# A minibinder against a Flavobacteriaceae AAA family ATPase

The starting design is a 68-residue minibinder that lays its first strand along a strand of its target, an AAA family ATPase from Flavobacteriaceae, and rests its second helix on the neighboring surface. All structures and effects on binding described here are computed, and none has been tested by experiment.

Target sequence: MESQLPHPLYLSKRASYLPQHDFTPDGLKIKTLFQLMKLSWDTFLCHFESFRSYQNIAISKLSGGERRIIETYVILKSESPIILLDEPFSNISPLHIEKIKQLIEIEKAGKIIIVTDHYYLDIIDISDTLYLLNNGCTKKIEKLEELEDYKYLNL

Starting design: GGPLWVKVYANEAVDNRDFTKEELIEIVKKLISEFLKFKGYDKATIEFLFKDKKGEIKEYTIEVEPPN

Here is the predicted structure of the unmutated complex.
């Protein structure tokens, strides 16, 4: 069975493309990937401290969600002025989705970032705080924190 | 093929001001149109999210189909 996914060659000129499926070779060590992409591991760890021990393992040893974070990171940090992310939120946990949204928020100030998805609601990154805080108002999140404090103190 | 949602994040205060807003929209329309053909999608709804210097989000939505 053919497993190779064709790339839209017209996109490589001024754009970096995150394909829908894993694109790194399975045996590639994460350290080597970062070296090839000229990216700082320490900078990555500032965002993703849980990866601290993973630098010397092959990328295929990561969970699918962890691998997606690494692959999304290296594409988002590329020097291309246009970034196309093909369904970057598909098949990953809400925690990992939030991490990817945070990466997009950081990088959108310097780039044109294009995100595709089959579900409309979950690709707005700028309003991540607004989704939780403004999906009824800032008071919703403050109330949740108050309820936890109340529960802990009163129980 | 079903519909595809596309979000475009562009900061008007950043280097993409080599393009006017209208030029950016046309570039992205062409790019996504070719992408739809490549992926076999019938159409996409593109939502542009423009963040101005005051930090306000301005939205603009279009539909795009692959080239014939």
């Amino acid at each position: 069975m053919e497993s190779q996914l064709p790339h839209p060659l017209y996109l490589s000129k001024r754009a970096s493309y995150l394909p829908q499926h894993d694109f790194t070779p399975d045996g590639l060590k994460i350290k080597t990937l970062f070296q090839l992409m000229k990216l700082s591991w320490d900078t990555f760890l500032c965002h993703f401290e849980s990866f601290r021990s993973y630098q010397n393992i092959a990328i295929s040893k990561l969970s699918g969600g962890e691998r997606r974070i690494i692959e999304t990171y290296v594409i988002l940090k590329s020097e291309s002025p246009i970034i196309l992310l093909d369904e970057p939120f598909s098949n990953i946990s809400p925690l990992h989705i939030e991490k990817i949204k945070q990466l997009i928020e950081i990088e959108k100030a310097g780039k044109i970032i294009i995100v595709t998805d089959h579900y409309y609601l979950d690709i707005i990154d700028i309003s991540d705080t607004l989704y939780l805080l403004n999906n009824g108002c800032t008071k919703k999140i403050e109330k949740l924190e108050e309820l936890e404090d109340y529960k802990y103190l009163n129980l | 093929g079903g519909p595809l949602w596309v979000k475009v994040y562009a900061n008007e205060a950043v280097d993409n001001r080599d393009f006017t807003k209208e030029e950016l929209i046309e570039i992205v329309k062409k790019l996504i149109s070719e992408f739809l053909k490549f992926k076999g999608y019938d159409k996409a709804t593109i939502e542009f999210l423009f963040k101005d210097k005051k930090g306000e989000i301005k939205e603009y939505t279009i539909e795009v189909e692959p080239p014939n």

The binder's Trp5, Lys7 and Tyr9 form backbone hydrogen bonds with the target's Asp117, Val115 and Ile113, respectively. Along the same strand, binder Leu4 and Val6 lie against target Thr116, and binder Val8 against target Ile114. The second helix adds a hydrophobic face made of Leu24, Val28, Leu31, Phe35 and Phe38. Near its end, binder Lys39 and Tyr41 reach a polar patch formed by target Gln20, Asp86, Glu87 and His118.

## The paired strand and the second helix

The first variant swaps binder Val8, which rests on target Ile114, to Tyr. Following this swap, the complex with the target is predicted to be less stable. The variant cannot be placed on the target with confidence. A likely reason is that a large phenol ring does not fit where the compact, strand-favoring valine sits. The starting design remains the working design, the best so far and the base for the next swap.

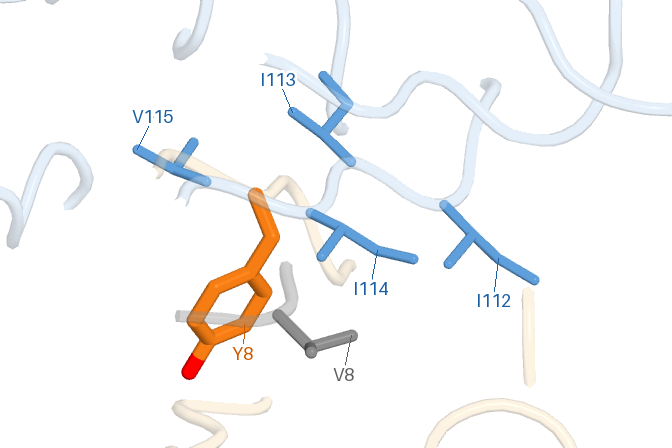
Val8 to Tyr, laid onto the earlier pose beside target Ile112 through Val115, with the old side chain gray, the new one orange and the target's residues blue. Dashes in these pictures mark polar contacts in a single prediction; the text follows the consensus of the predictions, so the two can differ.

In the second helix, binder Leu24 leans on target Ile112, and the next variant changes it to Asn. Per the model, the swap probably does not alter affinity for the target. Asn24 still meets that isoleucine, although the binder shifts its position. A neutral side chain of similar size seems able to stand in for leucine here. The working design keeps Leu24.

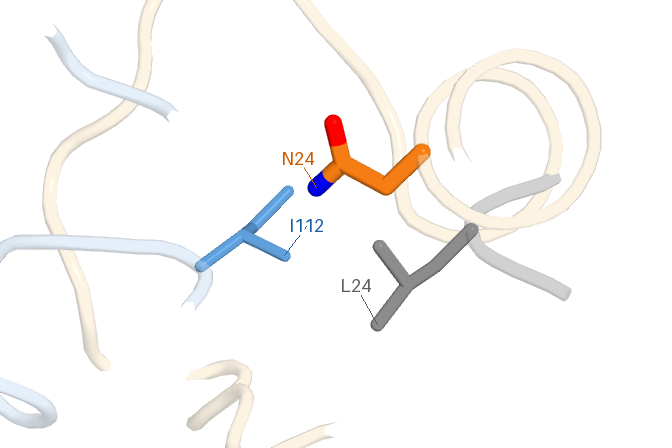
Binder Leu24 to Asn, next to target Ile112.

Farther along the helix comes Phe35 to Leu. The old ring lies against target Tyr17, Leu84, Asp86 and Thr116. Against the target, this swap makes for a far better binder in the prediction. Leu35 retains contact with target Tyr17 and Asp86, while binder Lys39 now settles against Asp86 and gains a salt bridge to target Glu87. Binder Leu4 loses touch with target His118. The ring may be too bulky for this spot, with the smaller leucine letting the end of the helix sit more snugly on the acidic patch. Leu35 enters the working design.

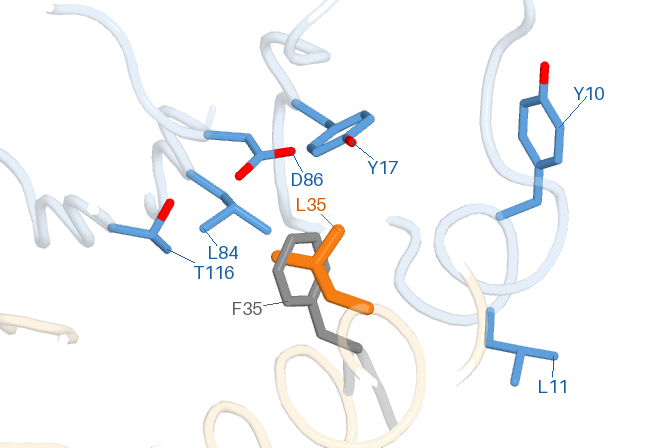
Binder Phe35 to Leu, among target Tyr17, Leu84, Asp86 and Thr116.

Binder Ile32, which only grazes target Leu84, Ile114 and Thr116, is then swapped to Phe. Following the swap, the modeled complex is far less stable. The ring does press on target Ile114 and Thr116, but the binder moves. Its Val28 leaves target Ile114, its Leu35 leaves target Asp86, and its Lys39 loses the salt bridge to target Glu87. The added bulk appears to act as a wedge, gaining local contact at the expense of the rest of the helix. Ile32 stays.

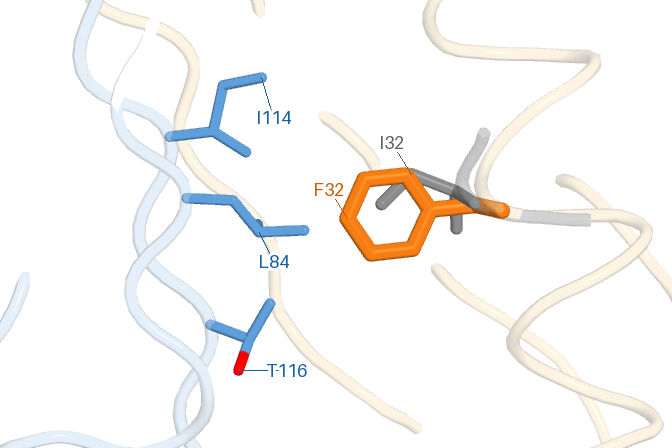
Binder Ile32 to Phe, with the old binder laid onto the new pose, near target Leu84, Ile114 and Thr116.

The next swap, Glu34 to Leu, changes a residue of the same helix that has no lasting contact with the target. Per the model, it probably lowers affinity. Leu34 makes no lasting contact either, so the interface does not explain the result. The glutamate may help the binder's own helix or suit an exposed position, and it is retained.

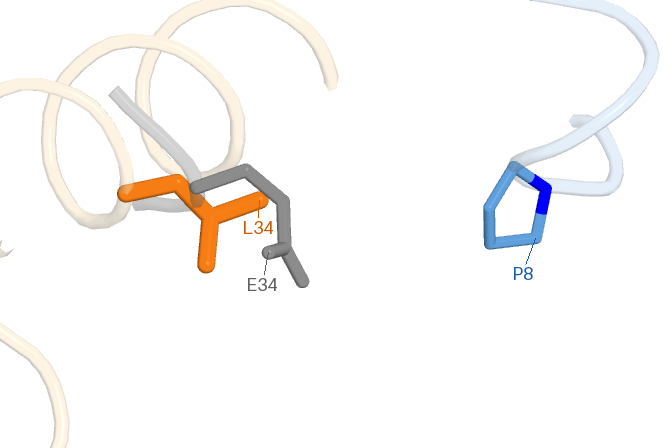
Binder Glu34 to Leu, with target Pro8.

Another variant returns to binder Leu24, on target Ile112, and makes it Lys. Against the target, this is expected to make a worse binder. Lys24 still reaches the isoleucine, and binder Tyr9 gains contact with target Val115. However, binder Tyr9 and Asn11 lose their hydrogen bonds to the backbone of target Ile123 and Lys108, and binder Val14 comes away from target Ile112. Since Asn is tolerated here, the trouble is more likely lysine's charge or length than polarity alone. Leu24 stays.

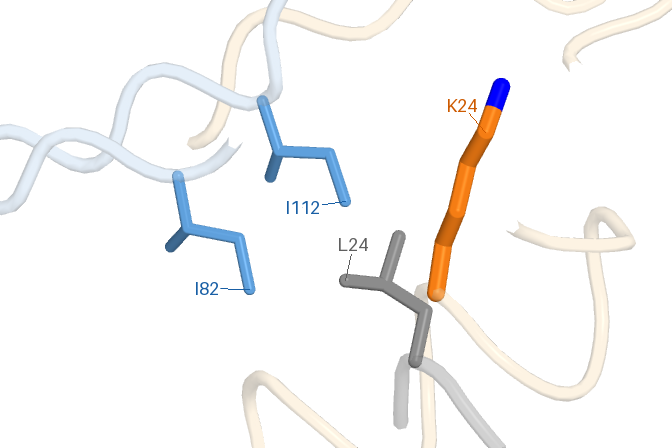
Binder Leu24 to Lys, beside target Ile82 and Ile112.

## Along the first strand and into the first helix

One variant combines Trp5 to Asn with Leu24 to Phe. Binder Trp5 pairs through its backbone with target Asp117 and lies against target His118 and Tyr120, while Leu24 touches target Ile112. Following these swaps, the complex is predicted to be much less stable, and no reliable binding arrangement emerges. Asparagine gives up the broad indole surface and tends to favor strands less, and phenylalanine could crowd the helix contact. Either swap or both could be responsible, and neither is carried forward.

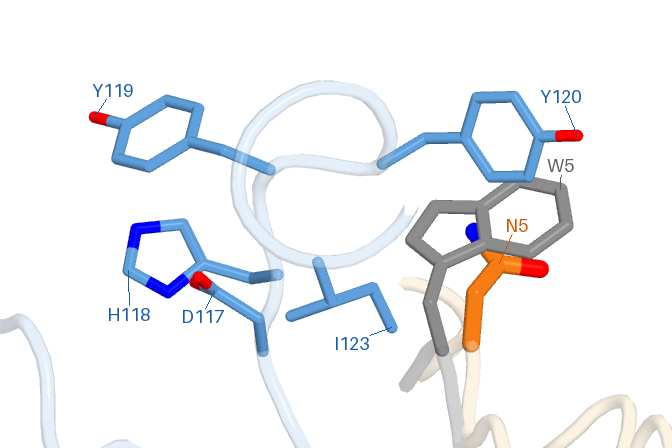
Binder Trp5 to Asn, laid onto the earlier pose near target Asp117, His118, Tyr119 and Tyr120.

In the binder's first helix, Asn16 has no persistent partner on the target and is swapped to Lys. Per the model, affinity probably stays about where it is. Lys16 finds no partner either, and binder Tyr9 loses its hydrogen bond to the backbone of target Ile123 at no evident cost. That bond seems to contribute little. The working design keeps Asn16.

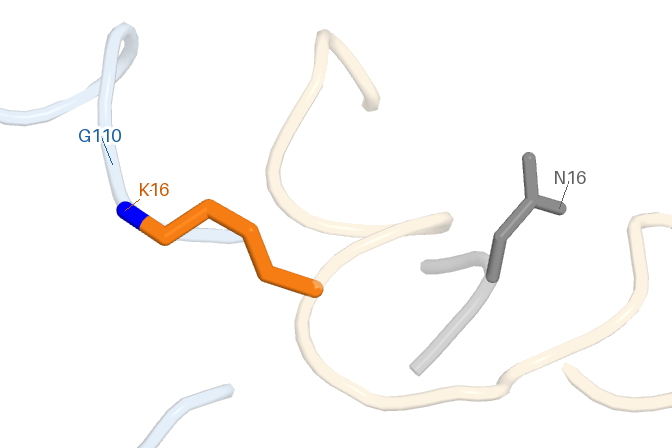
Binder Asn16 to Lys, with the old binder laid onto the new pose, near target Gly110.

Next is Tyr9 to Met. Besides its bond to target Ile123, this binder tyrosine touches target Lys108, Ile113 and Ile126 and pairs with the Ile113 backbone. Against the target, the swap makes for a worse binder, as computed. Met9 keeps the backbone pairing and contacts target Ile104, Ile113, Val115 and Ile126, but gives up Lys108 and the Ile123 bond. Elsewhere, binder Pro3 and Ala10 gain contact with target His118 and Ile112, respectively, as binder Trp5 and Val14 lose it. A flat, rigid ring probably fits this surface better than a flexible chain does. Tyr9 stays.

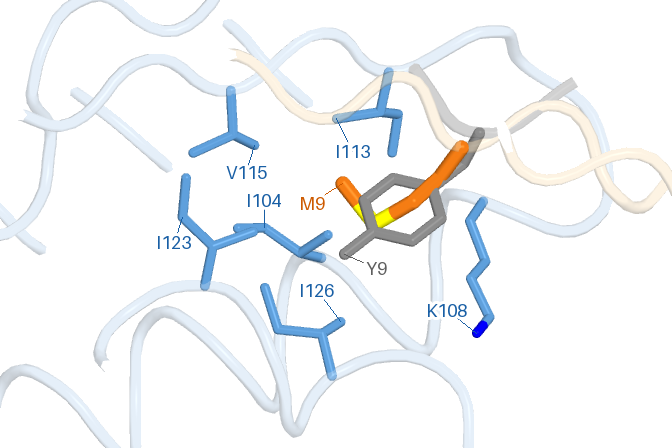
Binder Tyr9 to Met, among target Ile104, Lys108, Ile113, Val115, Ile123 and Ile126.

Binder Val6, which sits against target Thr116, is swapped to Trp. Following this change, the predicted complex is far less stable, and the binder's placement becomes uncertain. As at position 8, a large aromatic group probably has no room on this face of the strand and keeps the backbones from pairing. Val6 is retained.

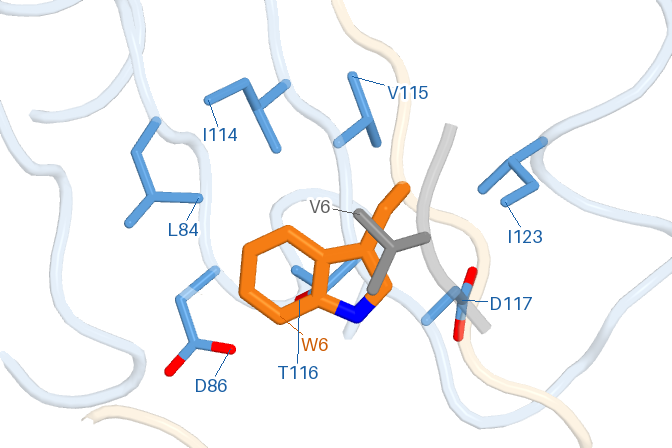
Binder Val6 to Trp, laid onto the earlier pose near target Leu84, Asp86, Ile114 and Thr116.

The following variant takes binder Leu4, also against target Thr116, to Ala. Per the model, this probably lowers affinity sharply. Again there is no trustworthy bound structure from which to read contacts. Alanine's methyl group is presumably too short to cover the threonine, which suggests that this face of the strand can be underfilled as well as overfilled. Leu4 stays.

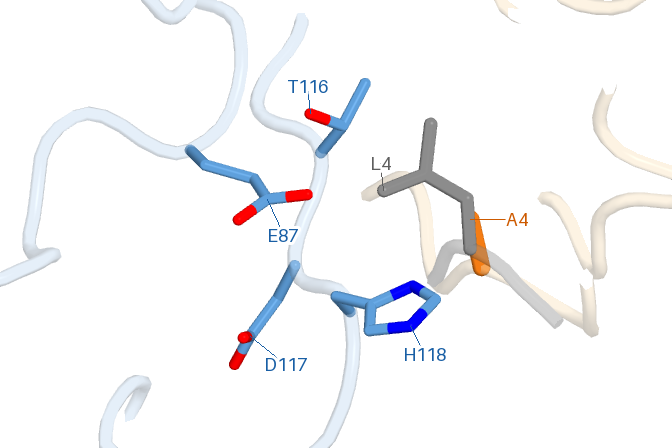
Binder Leu4 to Ala, near target Glu87, Thr116, Asp117 and His118.

Back in the first helix, binder Asp15 makes no steady contact with the target and is swapped to Val. Against the target, this makes for a better binder in the model. Val15 now rests on target Ile112. Binder Lys7 gains a hydrogen bond to the backbone of target Ile123 as Tyr9 loses its own, Tyr9 picks up target Val115, and binder Asn11 loses its bond to target Lys108. The gain plausibly comes from covering a hydrophobic side chain that a carboxylate suits poorly. Val15 joins the working design.

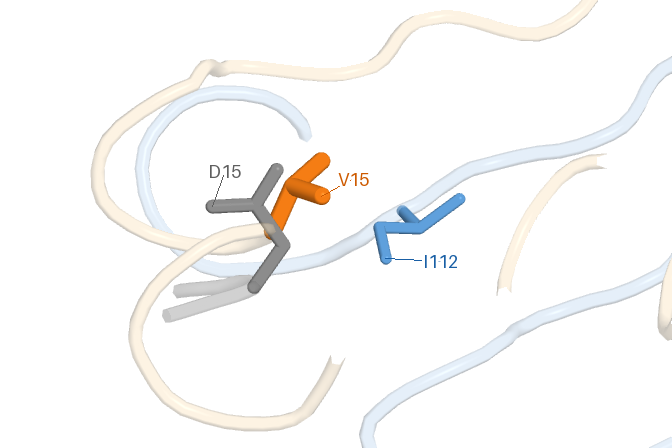
Binder Asp15 to Val, next to target Ile112.

## The rim and the hydrophobic contacts within it

Pro3 to Lys and Asp18 to Tyr arrive in a single variant. Binder Pro3 only brushes target His118, and binder Asp18 has marginal contact with target Arg14 and Pro81. Following the pair of swaps, the complex is predicted to be more stable. Lys3 remains at the fringe of His118, Tyr18 lies against Pro81, and binder Lys7 loses contact with target Ile124. Aromatic rings often sit well on proline, so Tyr18 offers a plausible explanation, but neither swap is tested alone. Both are carried forward.

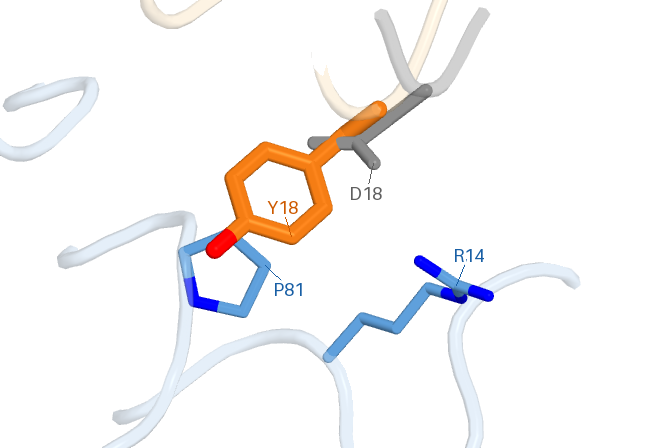
Binder Asp18 to Tyr, beside target Arg14 and Pro81.

Binder Tyr9, now touching target Lys108, Ile113 and Val115, is swapped to Phe. Per the model, this probably leaves affinity unaltered. Phe9 holds those contacts and the backbone pairing, and also reaches target Ile126. Together with the methionine variant, this suggests that the ring matters and the hydroxyl is dispensable. The working design keeps Tyr9.

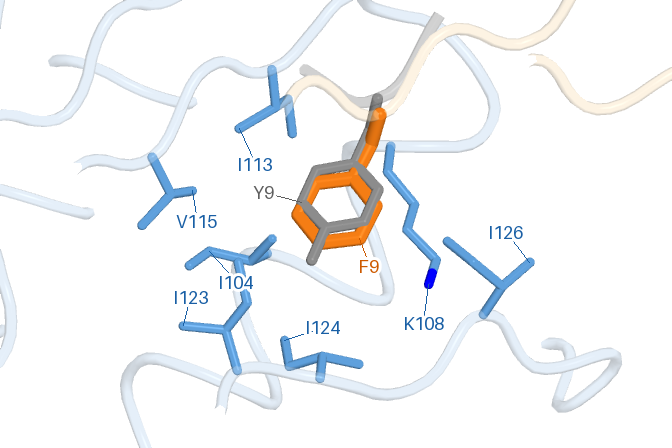
Binder Tyr9 to Phe, among target Lys108, Ile113, Val115 and Ile126.

Ile57 to Ala changes a residue in the binder's third strand that has no sustained contact with the target. The swap is predicted to make an essentially unchanged binder. Ala57 also stays clear of the target, which probably explains the tolerance. Binder Lys51 comes near the like-charged target Lys108 without an apparent penalty. Ile57 stays.

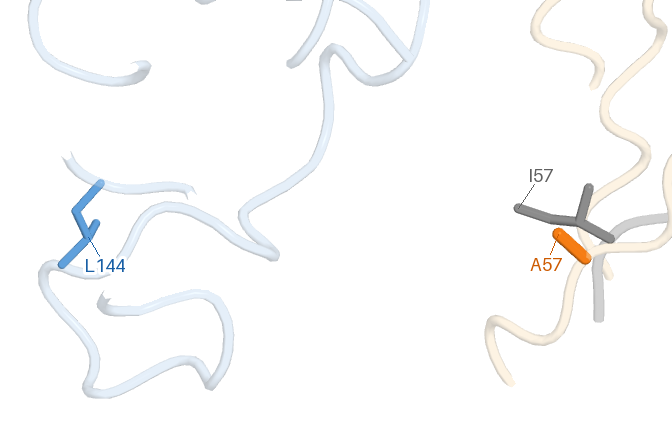
Binder Ile57 to Ala, with target Leu144.

A further variant pairs Leu24 to Val with Leu35 to Ala in the binder's second helix. Leu24 touches target Ile112, and Leu35 touches target Tyr17 and Asp86. Following these swaps, the computed complex is far less stable. Val24 keeps its partner, but Ala35 no longer holds any steady contact. New contacts from binder Ala10 to target Ile112 and from binder Ile27 to target Ile82 do not compensate. A gap at position 35 is a reasonable suspect, though the effect of Val24 cannot be separated from it. Both leucines stay.

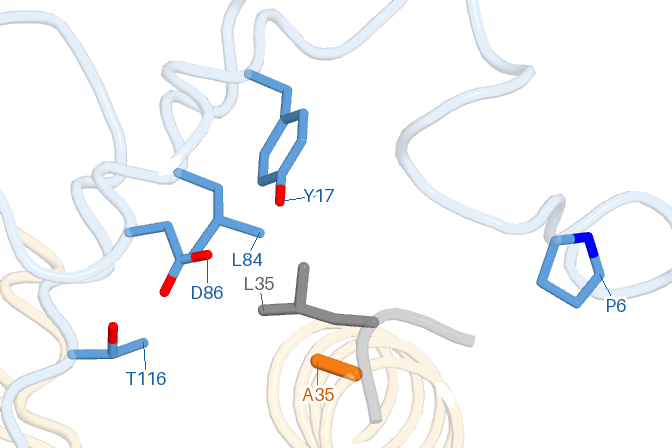
Binder Leu35 to Ala, near target Tyr17, Leu84, Asp86 and Thr116.

Lys3 to Val is combined with Lys54 to Asn. Binder Lys3 skims target His118, and Lys54 lies in a binder loop with no regular target contact. Per the model, the pair probably does not alter affinity. Val3 touches the histidine just as lightly, and Asn54 stays unengaged, so neither side chain seems to do much at the interface. The working design keeps both lysines.

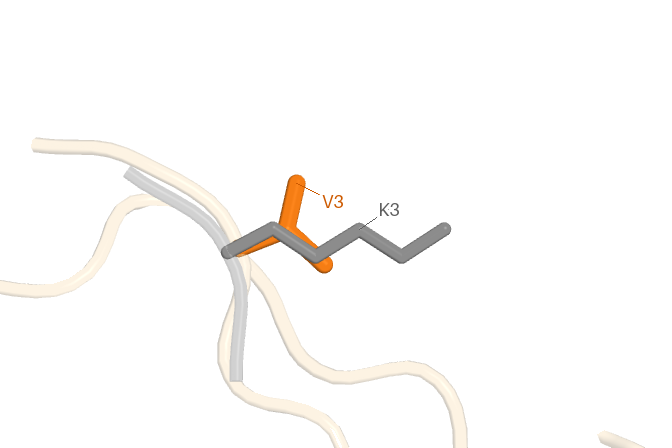
Binder Lys3 to Val, with no target residue close enough to be drawn.

## The whole interface

The best design overall carries Pro3 to Lys, Asp15 to Val, Asp18 to Tyr and Phe35 to Leu. It is predicted to bind far better than the starting design, and its interface is modeled with confidence.

Final design: GGKLWVKVYANEAVVNRYFTKEELIEIVKKLISELLKFKGYDKATIEFLFKDKKGEIKEYTIEVEPPN

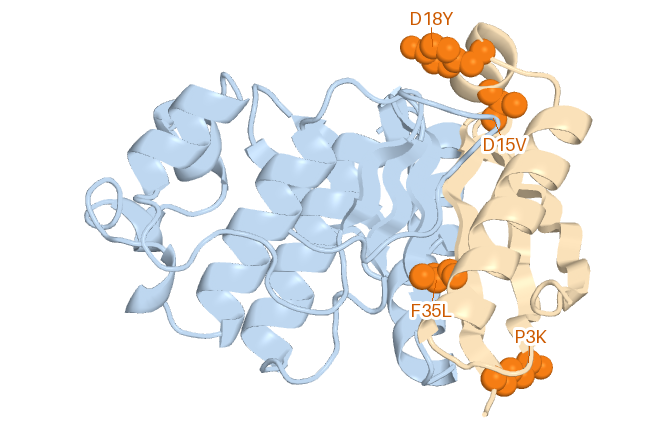
The whole final complex, with the target pale blue, the binder pale orange and the side chains that differ from the start as orange spheres.

The predictions favor a binder whose first strand pairs with target Ile113, Val115 and Asp117 and carries closely fitted side chains. That means leucine at position 4, compact valines at 6 and 8, and an aromatic ring, Tyr or Phe, at 9. Binder Trp5 covers target His118 and Tyr120, although its own contribution is not isolated.

On the second helix, they favor medium-sized aliphatic residues, above all Leu35 against target Tyr17 and Asp86. Beyond it, binder Lys39 forms salt bridges with target Asp86 and Glu87, and binder Tyr41 hydrogen bonds to Glu87. At the other end, they favor hydrophobic cover for target Ile112, supplied by binder Val14, Val15, Phe19 and Leu24, with Tyr18 on target Pro81 nearby.

The predictions argue against large aromatics at binder positions 6, 8, 32 and 35, alanine at 4, methionine at 9, lysine at 24 and leucine at 34, and against shrinking 24 and 35 together. Positions 3, 16, 54 and 57 appear tolerant of the swaps tried. Where the strand and the second helix meet the target, the predictions favor side chains that fill the available space without exceeding it.